# Shaping a minibinder against peptidoglycan-associated lipoprotein

We start with a 94-residue minibinder that lays one strand alongside a strand of its target, the peptidoglycan-associated lipoprotein of Pasteurella multocida, and leans against a neighbouring target helix. Every structure here is computed rather than measured, as is every gain, loss or lack of change.

Target sequence: CGSSKKDESAGQMFGGYSVQDLQQRYNTVYFGFDKYNIEGEYVQILDAHAAFLNATPATKVVVEGNTDERGTPEYNIALGQRRADAVKHYLSAKGVQAGQVSTVSYGEEKPAVLGHDEAAYSKNRRAVLAY

Starting binder: QDAASRRGVWAYRLRRPGQELVGRVPARSLESARRLIRAIFADVGFPLEPGDEIVLELEDPARARRTARRYLERQTDKSPFSPEVVAELEEIVR

Predicted complex (target, then binder):
């Protein structure tokens, strides 16, 4: 089937995800306590984001690194940056150009969930791909 | 402290090409905030580089008190903050 049809490019899927889903729903990587390695369950969504970014060279993404509140605020800024870098490096390994990906570390300052228990902490240990 | 001293919580953004670090530091003045940011980032392995831009903004007093209370509430047997920072946090919540 010829891909000259504009409907296919407008509704294009990447790794089985629509662009809207990647940008609004499947945009978060979670981490273990004090870790910044990417777990295998996030490989599919990151591959999809990489495919999308490679197909749209003008598109930019910001990878926002976050932590829970344990540790010093400054240690957490560094950890948030390492989490954002892990995602950026994964995207780069998939061919995404460096100019398409920026990082921000918020450390502990922008929690998704307020609280002082593991239920809150697990939701704050994250990197978010923000378009 | 001088009359231009702006004790409070200084929200900051450290900017480099393609990278941004966002945080807060309690300090008695803008100059103290800059000194603390430089020392802290050297300590955690992200020393300031030539060309780094640091944008600082003083939080309004009500927000600063909320931030300072939050930081003080997580003090444990081991304080995560220096004595200077703890003193500023305590002044801010007063």
């Amino acid at each position: 089937c010829g891909s000259s049809k504009k409907d296919e490019s407008a509704g294009q899927m990447f790794g089985g995800y629509s662009v809207q889903d990647l940008q609004q729903r499947y945009n978060t990587v979670y981490f273990g306590f004090d870790k910044y390695n990417i777990e295998g369950e996030y490989v599919q969504i990151l591959d999809a984001h990489a495919a999308f970014l490679n197909a749209t060279p003008a598109t930019k993404v910001v990878v926002e690194g976050n932590t829970d509140e344990r540790g010093t605020p400054e240690y957490n800024i560094a950890l948030g940056q390492r989490r954002a870098d892990a995602v950026k490096h994964y995207l780069s390994a998939k061919g995404v150009q460096a100019g398409q990906v920026s990082t921000v570390s918020y450390g502990e300052e922008k929690p998704a969930v307020l609280g002082h228990d593991e239920a809150a902490y697990s939701k704050n240990r994250r990197a978010v791909l923000a378009y | 402290q001088d009359a231009a001293s702006r004790r409070g919580v200084w929200a900051y953004r450290l900017r480099r090409p393609g990278q941004e670090l966002v945080g807060r530091v309690p300090a008695r003045s803008l100059e103290s905030a800059r000194r603390l940011i430089r020392a802290i980032f050297a300590d955690v392995g992200f020393p300031l580089e030539p060309g780094d831009e640091i944008v600082l903004e003083l939080e309004d007093p009500a927000r600063a008190r909320r931030t300072a209370r939050r930081y003080l509430e997580r003090q444990t047997d081991k304080s995560p903050f220096s004595p200077e920072v703890v003193a500023e946090l305590e002044e801010i919540v007063r």

The backbones of binder Gly18, Glu20 and Val22 hydrogen-bond along the target strand at Thr103 and Ser105. Binder Tyr12, Leu21 and Phe41 gather around target Ile77, while binder Phe46 covers Ala78 and Gln81 further along that helix. The binder's Arg24 and Arg70 form salt bridges with target Glu109, and its Arg74 with Glu108. Each design is made from the best so far, which we call the baseline, and compared with it.

## 1. Valine 22 to threonine

We change valine 22 to threonine in the binder's pairing strand, and the design underperforms in silico. Valine rests against target Tyr106, with its backbone bonded to Ser105. Threonine keeps neither contact and only grazes target Glu109 as the binder shifts. Its hydroxyl may suit the aromatic neighbour less well than a methyl group does, and we keep valine.

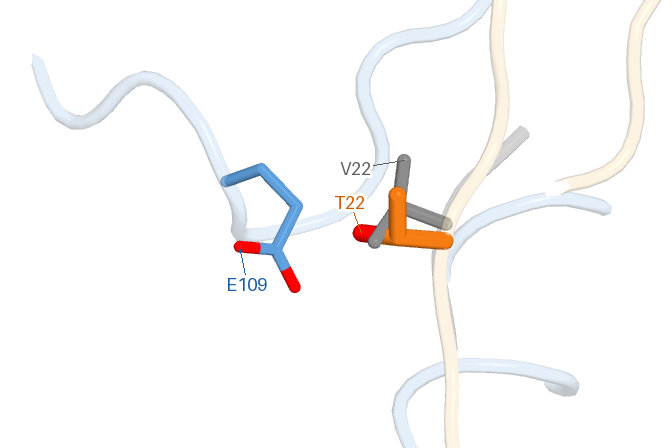
Valine 22 (gray) to threonine (orange) near target Glu109 (blue), with the old binder laid onto the new pose. The close-ups each come from a single predicted structure, whose polar contacts are dashed; the text follows the consensus of the predictions, so the two can differ.

## 2. Glycine 23 to methionine

Next door, glycine 23 to methionine is predicted to be strongly deleterious. Glycine just brushes target Ile77 and Glu109, and with methionine the binder can no longer be placed reliably. Probably there is no room for a long side chain here. Glycine stays.

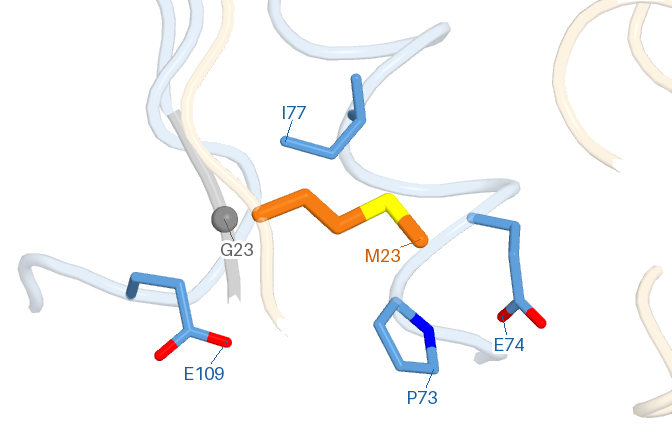
Glycine 23 to methionine, with target Pro73, Glu74, Ile77 and Glu109.

## 3. Positions 32 and 80

Serine 32 to alanine, together with proline 80 to arginine, is predicted to be neutral. Position 32, in the binder's first helix, has no lasting target contact in either form. The loop proline sits against target Thr72, which arginine hardly reaches. Elsewhere, binder Arg74 swaps a hydrogen bond to the backbone of target Glu69 for a salt bridge with it. The baseline stands.

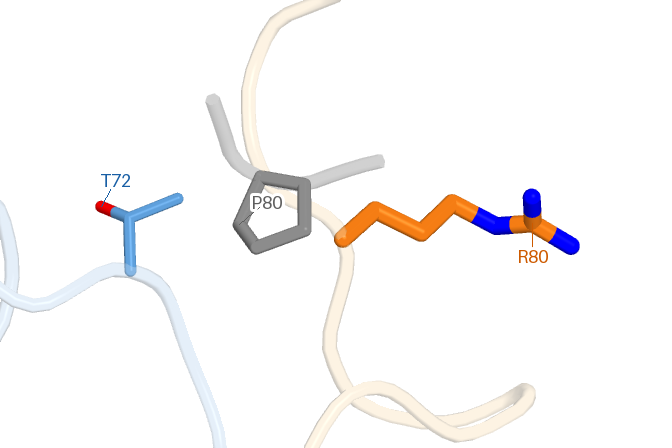
Proline 80 to arginine beside target Thr72.

## 4. Positions 22, 24, 44 and 80

Now we combine valine 22 to threonine, arginine 24 to threonine, valine 44 to phenylalanine and proline 80 to arginine. The modelled interaction gets weaker, and no trustworthy arrangement emerges. Threonine cannot reproduce Arg24's salt bridge to target Glu109, and phenylalanine adds bulk where Val44 skims the target helix. Thr22 is already unfavourable alone, but we cannot apportion the loss. We keep none of these.

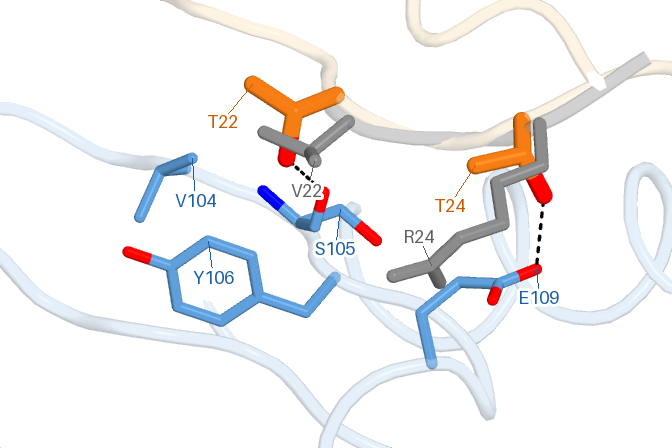
Valine 22 and arginine 24 to threonine, with target Val104, Ser105, Tyr106 and Glu109.

## 5. Positions 30 and 40

In the binder's first helix, leucine 30 to glutamate and isoleucine 40 to leucine are together predicted to improve binding. Position 30 has no regular target partner before or after, and leucine lies against target Glu74 just as isoleucine does. Binder Gln19 even loses its hydrogen bond to target Gln81. The contacts explain little, and neither substitution can take sole credit. Both enter the baseline.

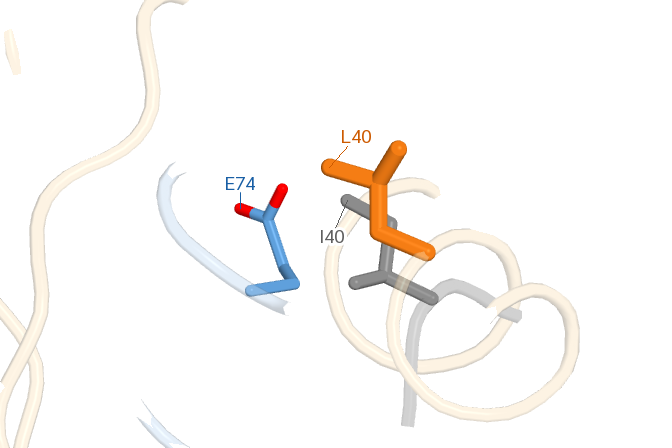
Isoleucine 40 to leucine beside target Glu74.

## 6. Alanine 62 to arginine

Changing alanine 62 to arginine brings a predicted gain. Neither residue at this loop position holds a contact with the target. Arginine might act through the binder's own fold or overall charge, but that is conjecture. We carry it forward.

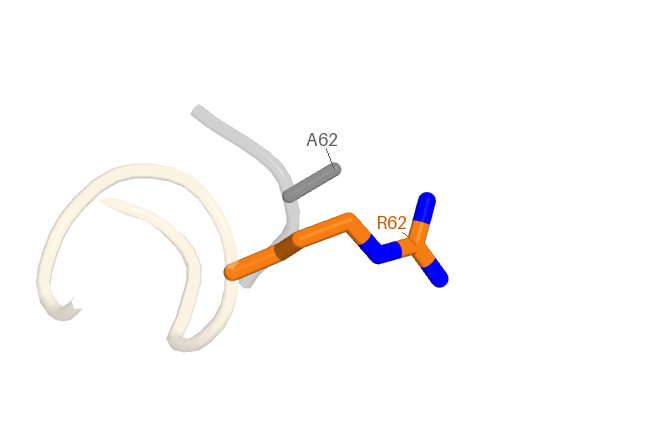
Alanine 62 to arginine, with no target residue close enough to draw.

## 7. Serine 5 to glycine

Serine 5 to glycine leaves predicted binding about where it is. This loop position stays off the interface. Elsewhere, binder Arg74 exchanges its salt bridge with target Glu108 for one with Glu69, among other shifts that may cancel out. We retain serine.

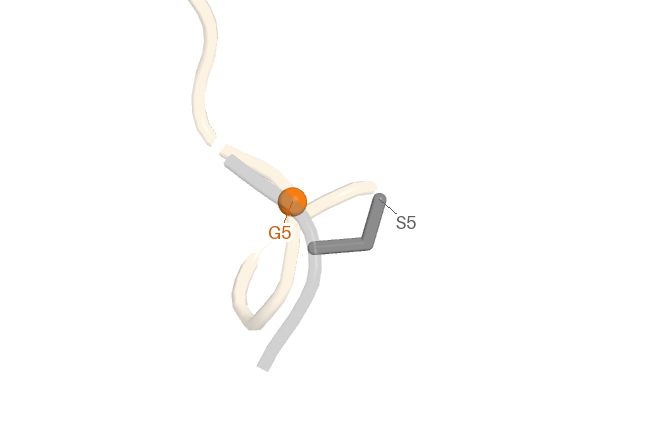
Serine 5 to glycine, with no target residue within drawing range.

## 8. Valine 55 to glutamate

Valine 55 to glutamate gives a slight predicted loss. Neither side chain, in the binder's third strand, engages the target steadily. Valine generally suits strands better than glutamate does, so the small cost may arise within the binder. The baseline is unchanged.

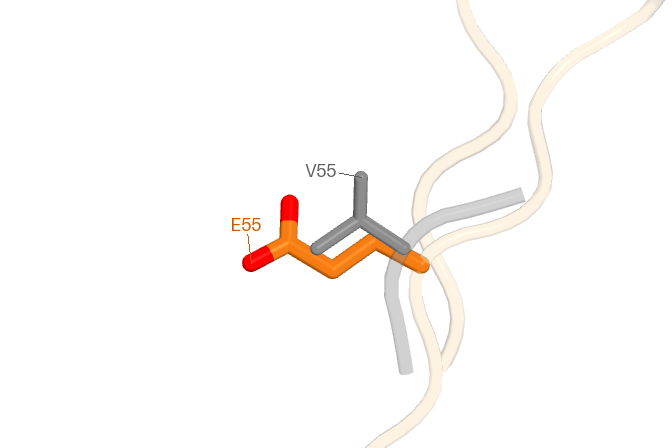
Valine 55 to glutamate, with no target residue near enough to show.

## 9. Positions 5 and 32

Pairing serine 5 to glycine with serine 32 to alanine is predicted to impair binding severely. Neither position makes a persistent target contact, and the rearrangement of binder Arg74 around target Glu69, Gly71 and Pro73 offers no clear explanation. Each substitution has already appeared in a neutral design, so their effects seem to depend on context. We set the pair aside.

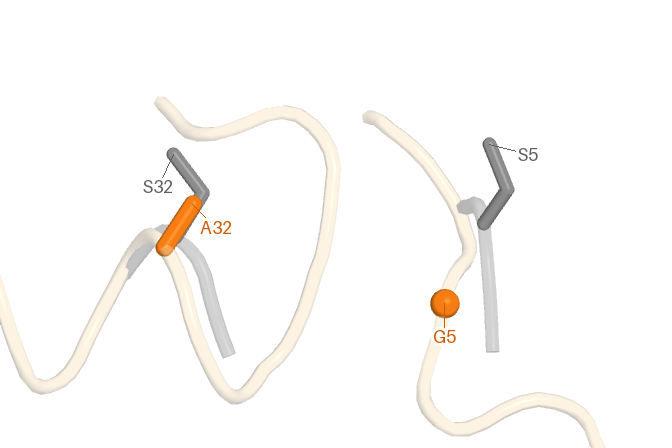
Serine 5 to glycine and serine 32 to alanine, with no target residue close enough to appear.

## 10. Positions 44 and 81

With valine 44 to histidine and phenylalanine 81 to tyrosine, the design underperforms badly in silico. Valine touches target Glu74 and Tyr75, whereas histidine touches Tyr75 and Ala78 and makes a backbone hydrogen bond to Arg82. In the binder's loop, tyrosine keeps phenylalanine's contact with target Pro73 and adds Thr72.

New contacts, then, need not help. Both substitutions bring polar groups that may be costly to bury, though we cannot separate their effects. Neither is kept.

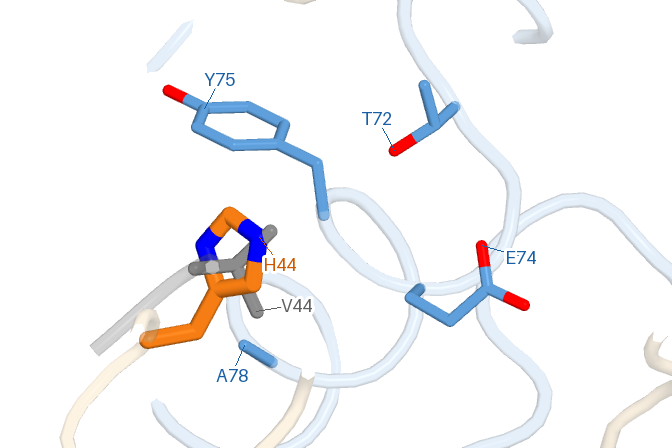
Valine 44 to histidine, with target Thr72, Glu74, Tyr75 and Ala78.

## 11. Positions 24 and 44

Arginine 24 to threonine with valine 44 to phenylalanine produces a large predicted loss. The binder's placement becomes uncertain, so we reason from the old contacts. Threonine removes the charge that pairs with target Glu109, and phenylalanine may crowd valine's spot against target Glu74 and Tyr75. Either or both could be responsible, and we discard the pair.

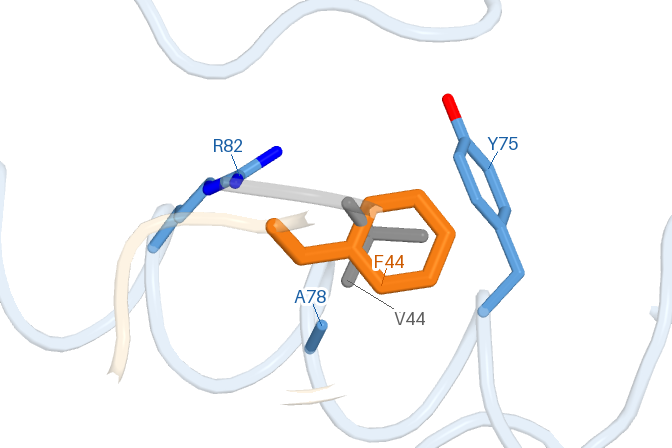
Valine 44 to phenylalanine near target Tyr75, Ala78 and Arg82, with the old binder laid onto the new pose.

## 12. Positions 32, 39, 59 and 93

Here we take serine 32 to alanine, alanine 39 to leucine, glutamate 59 to aspartate and valine 93 to alanine. The modelled interaction gets much stronger.

Positions 32 and 39 lie in the binder's first helix, 59 in its third strand and 93 in its last helix, all without stable target contacts before or after. Elsewhere, binder Tyr12 and Tyr71 gain hydrogen bonds to target Glu74, while binder Arg70 and Tyr71 let go of target Glu109. The substitutions may adjust how the binder presents its surface, although we cannot single one out. The whole set joins the baseline.

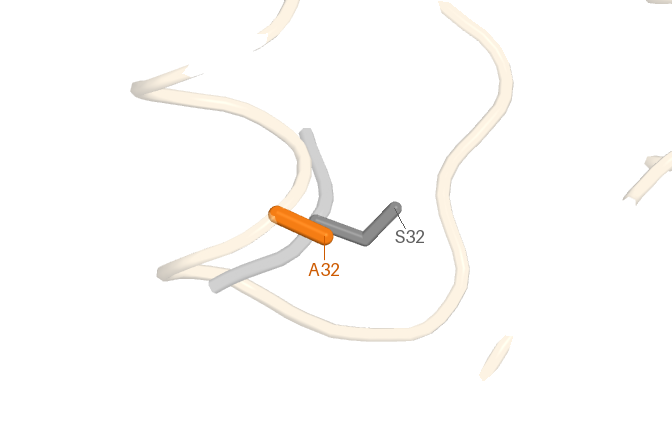
Serine 32 to alanine, with no target residue near enough to draw.

## 13. Positions 21 and 74

Leucine 21 to isoleucine plus arginine 74 to threonine is predicted to be highly deleterious, and no dependable complex emerges. In the baseline, Leu21 reaches from the pairing strand to target Ile77. Arg74, in the second helix, bonds to the target backbone at Glu69 and Gly71, lies against Pro73 and pairs with Glu108. Short, uncharged threonine probably cannot do that work, and isoleucine's branching may also fit poorly. We keep the baseline.

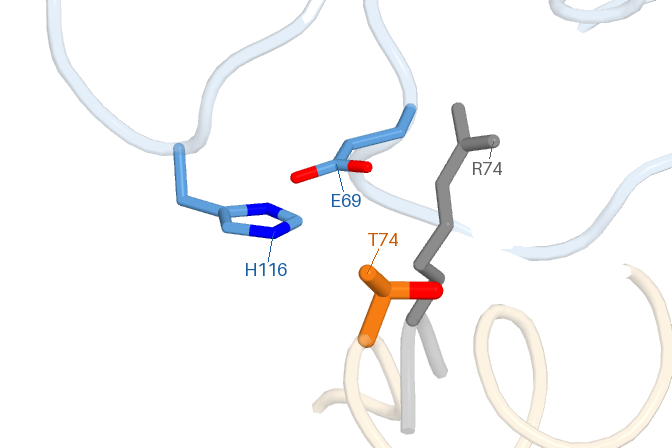
Arginine 74 to threonine near target Glu69 and His116, with the old binder laid onto the new pose.

## 14. Glycine 18 to tyrosine

Glycine 18 to tyrosine makes the modelled interaction far weaker. This loop residue keeps its backbone bond to target Thr103 and now touches Gly99. Further away, binder Tyr12, Phe41 and Tyr71 lose interactions with target Glu74, while binder Arg70 gains salt bridges to target Glu108 and Glu109. Perhaps the ring nudges the binder away from a better fit around Glu74. Glycine remains.

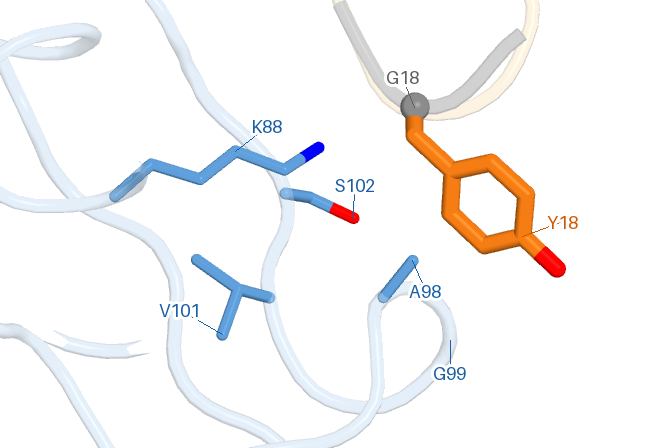
Glycine 18 to tyrosine, with target Lys88, Ala98, Gly99, Val101 and Ser102.

## 15. Positions 24, 31, 46 and 59

Together, arginine 24 to lysine, glutamate 31 to alanine, phenylalanine 46 to methionine and aspartate 59 to alanine roughly match the baseline in silico. Lysine forms a salt bridge with target Glu109, which Arg24 by now only grazes. Methionine covers target Ala78 and Gln81 as phenylalanine does, and positions 31 and 59 remain outside the interface. Preserving positive charge and nonpolar cover may explain the tolerance. Nothing is carried forward.

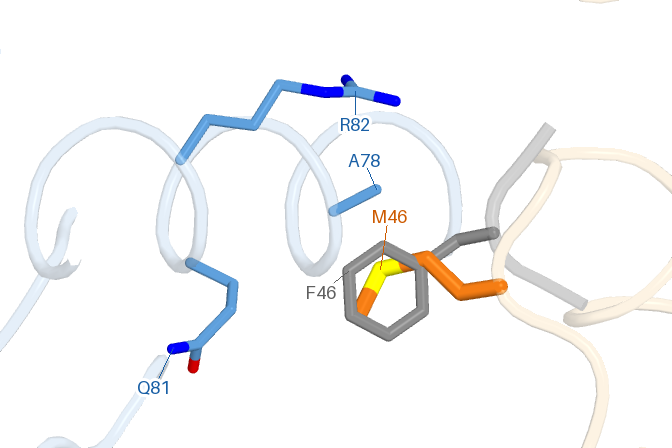
Phenylalanine 46 to methionine, with target Ala78, Gln81 and Arg82.

## 16. Glutamine 19 to serine

In the pairing strand, glutamine 19 to serine is predicted to be neutral. Glutamine leans on target Gln81, while serine hydrogen-bonds to Gln81 and Thr103. Such bonds compete with water, which may be why they bring no net benefit. We stay with glutamine.

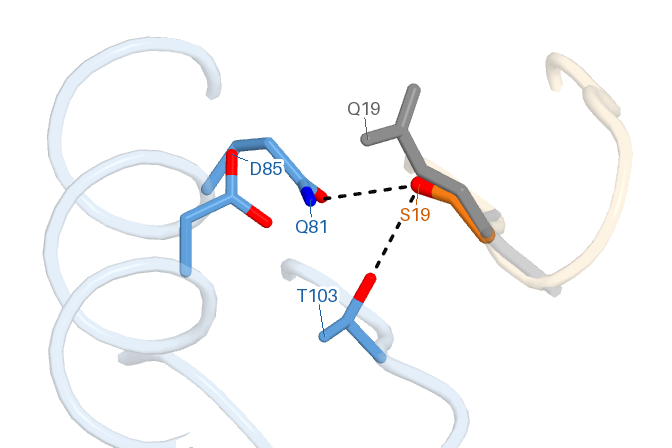
Glutamine 19 to serine, with target Gln81, Asp85 and Thr103.

## 17. Phenylalanine 81 to leucine

Phenylalanine 81 to leucine makes little difference to predicted binding. Both side chains rest on target Thr72, suggesting that this loop contact does not require an aromatic ring. The substitution is not adopted.

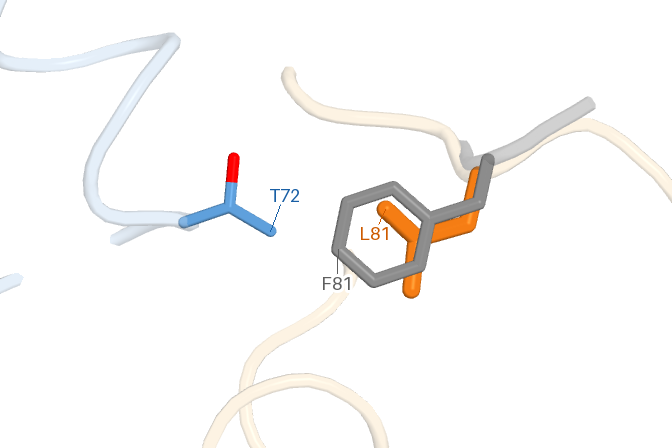
Phenylalanine 81 to leucine beside target Thr72.

## What this target wants from a binder

The best overall is design 12, which far outperforms the start in silico and has a confidently predicted interface. It carries Glu30, Ala32, Leu39, Leu40, Asp59, Arg62 and Ala93.

Final binder: QDAASRRGVWAYRLRRPGQELVGRVPARSEEAARRLIRLLFADVGFPLEPGDEIVLELDDPRRARRTARRYLERQTDKSPFSPEVVAELEEIAR

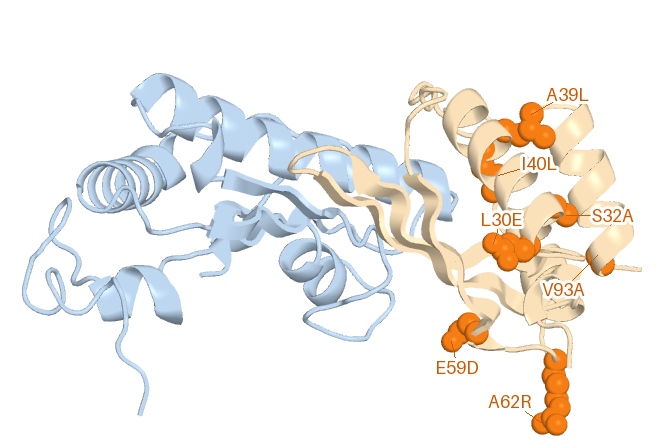
The final complex, with the target pale blue, the binder pale orange and side chains that differ from the start as orange spheres.

The predictions favour backbone pairing of binder residues 18, 20 and 22 along target Thr103 and Ser105, with valine at 22 against Tyr106 and glycine at 18 and 23. They also favour nonpolar cover for the target helix: binder Leu21 and Phe41 on Ile77, Leu40 and Val44 around Glu74, and Phe46 on Ala78 and Gln81. Binder Tyr12 and Tyr71 supply hydrogen bonds to target Glu74, and the long, positive Arg74 spans target Glu69, Gly71 and Glu108.

In the binder, serine at 19 and leucine at 81 appear acceptable, as do lysine at 24 and methionine at 46 in the combination tried. The predictions argue against bulk at 18 or 23 and threonine at 22. Larger rings at 44 and threonine at 24 or 74 also look risky, though they appear only alongside other substitutions. Finally, most retained substitutions lie outside the interface, so the predictions favour preserving its chemistry while adjusting the supporting fold, judging each combination as a whole.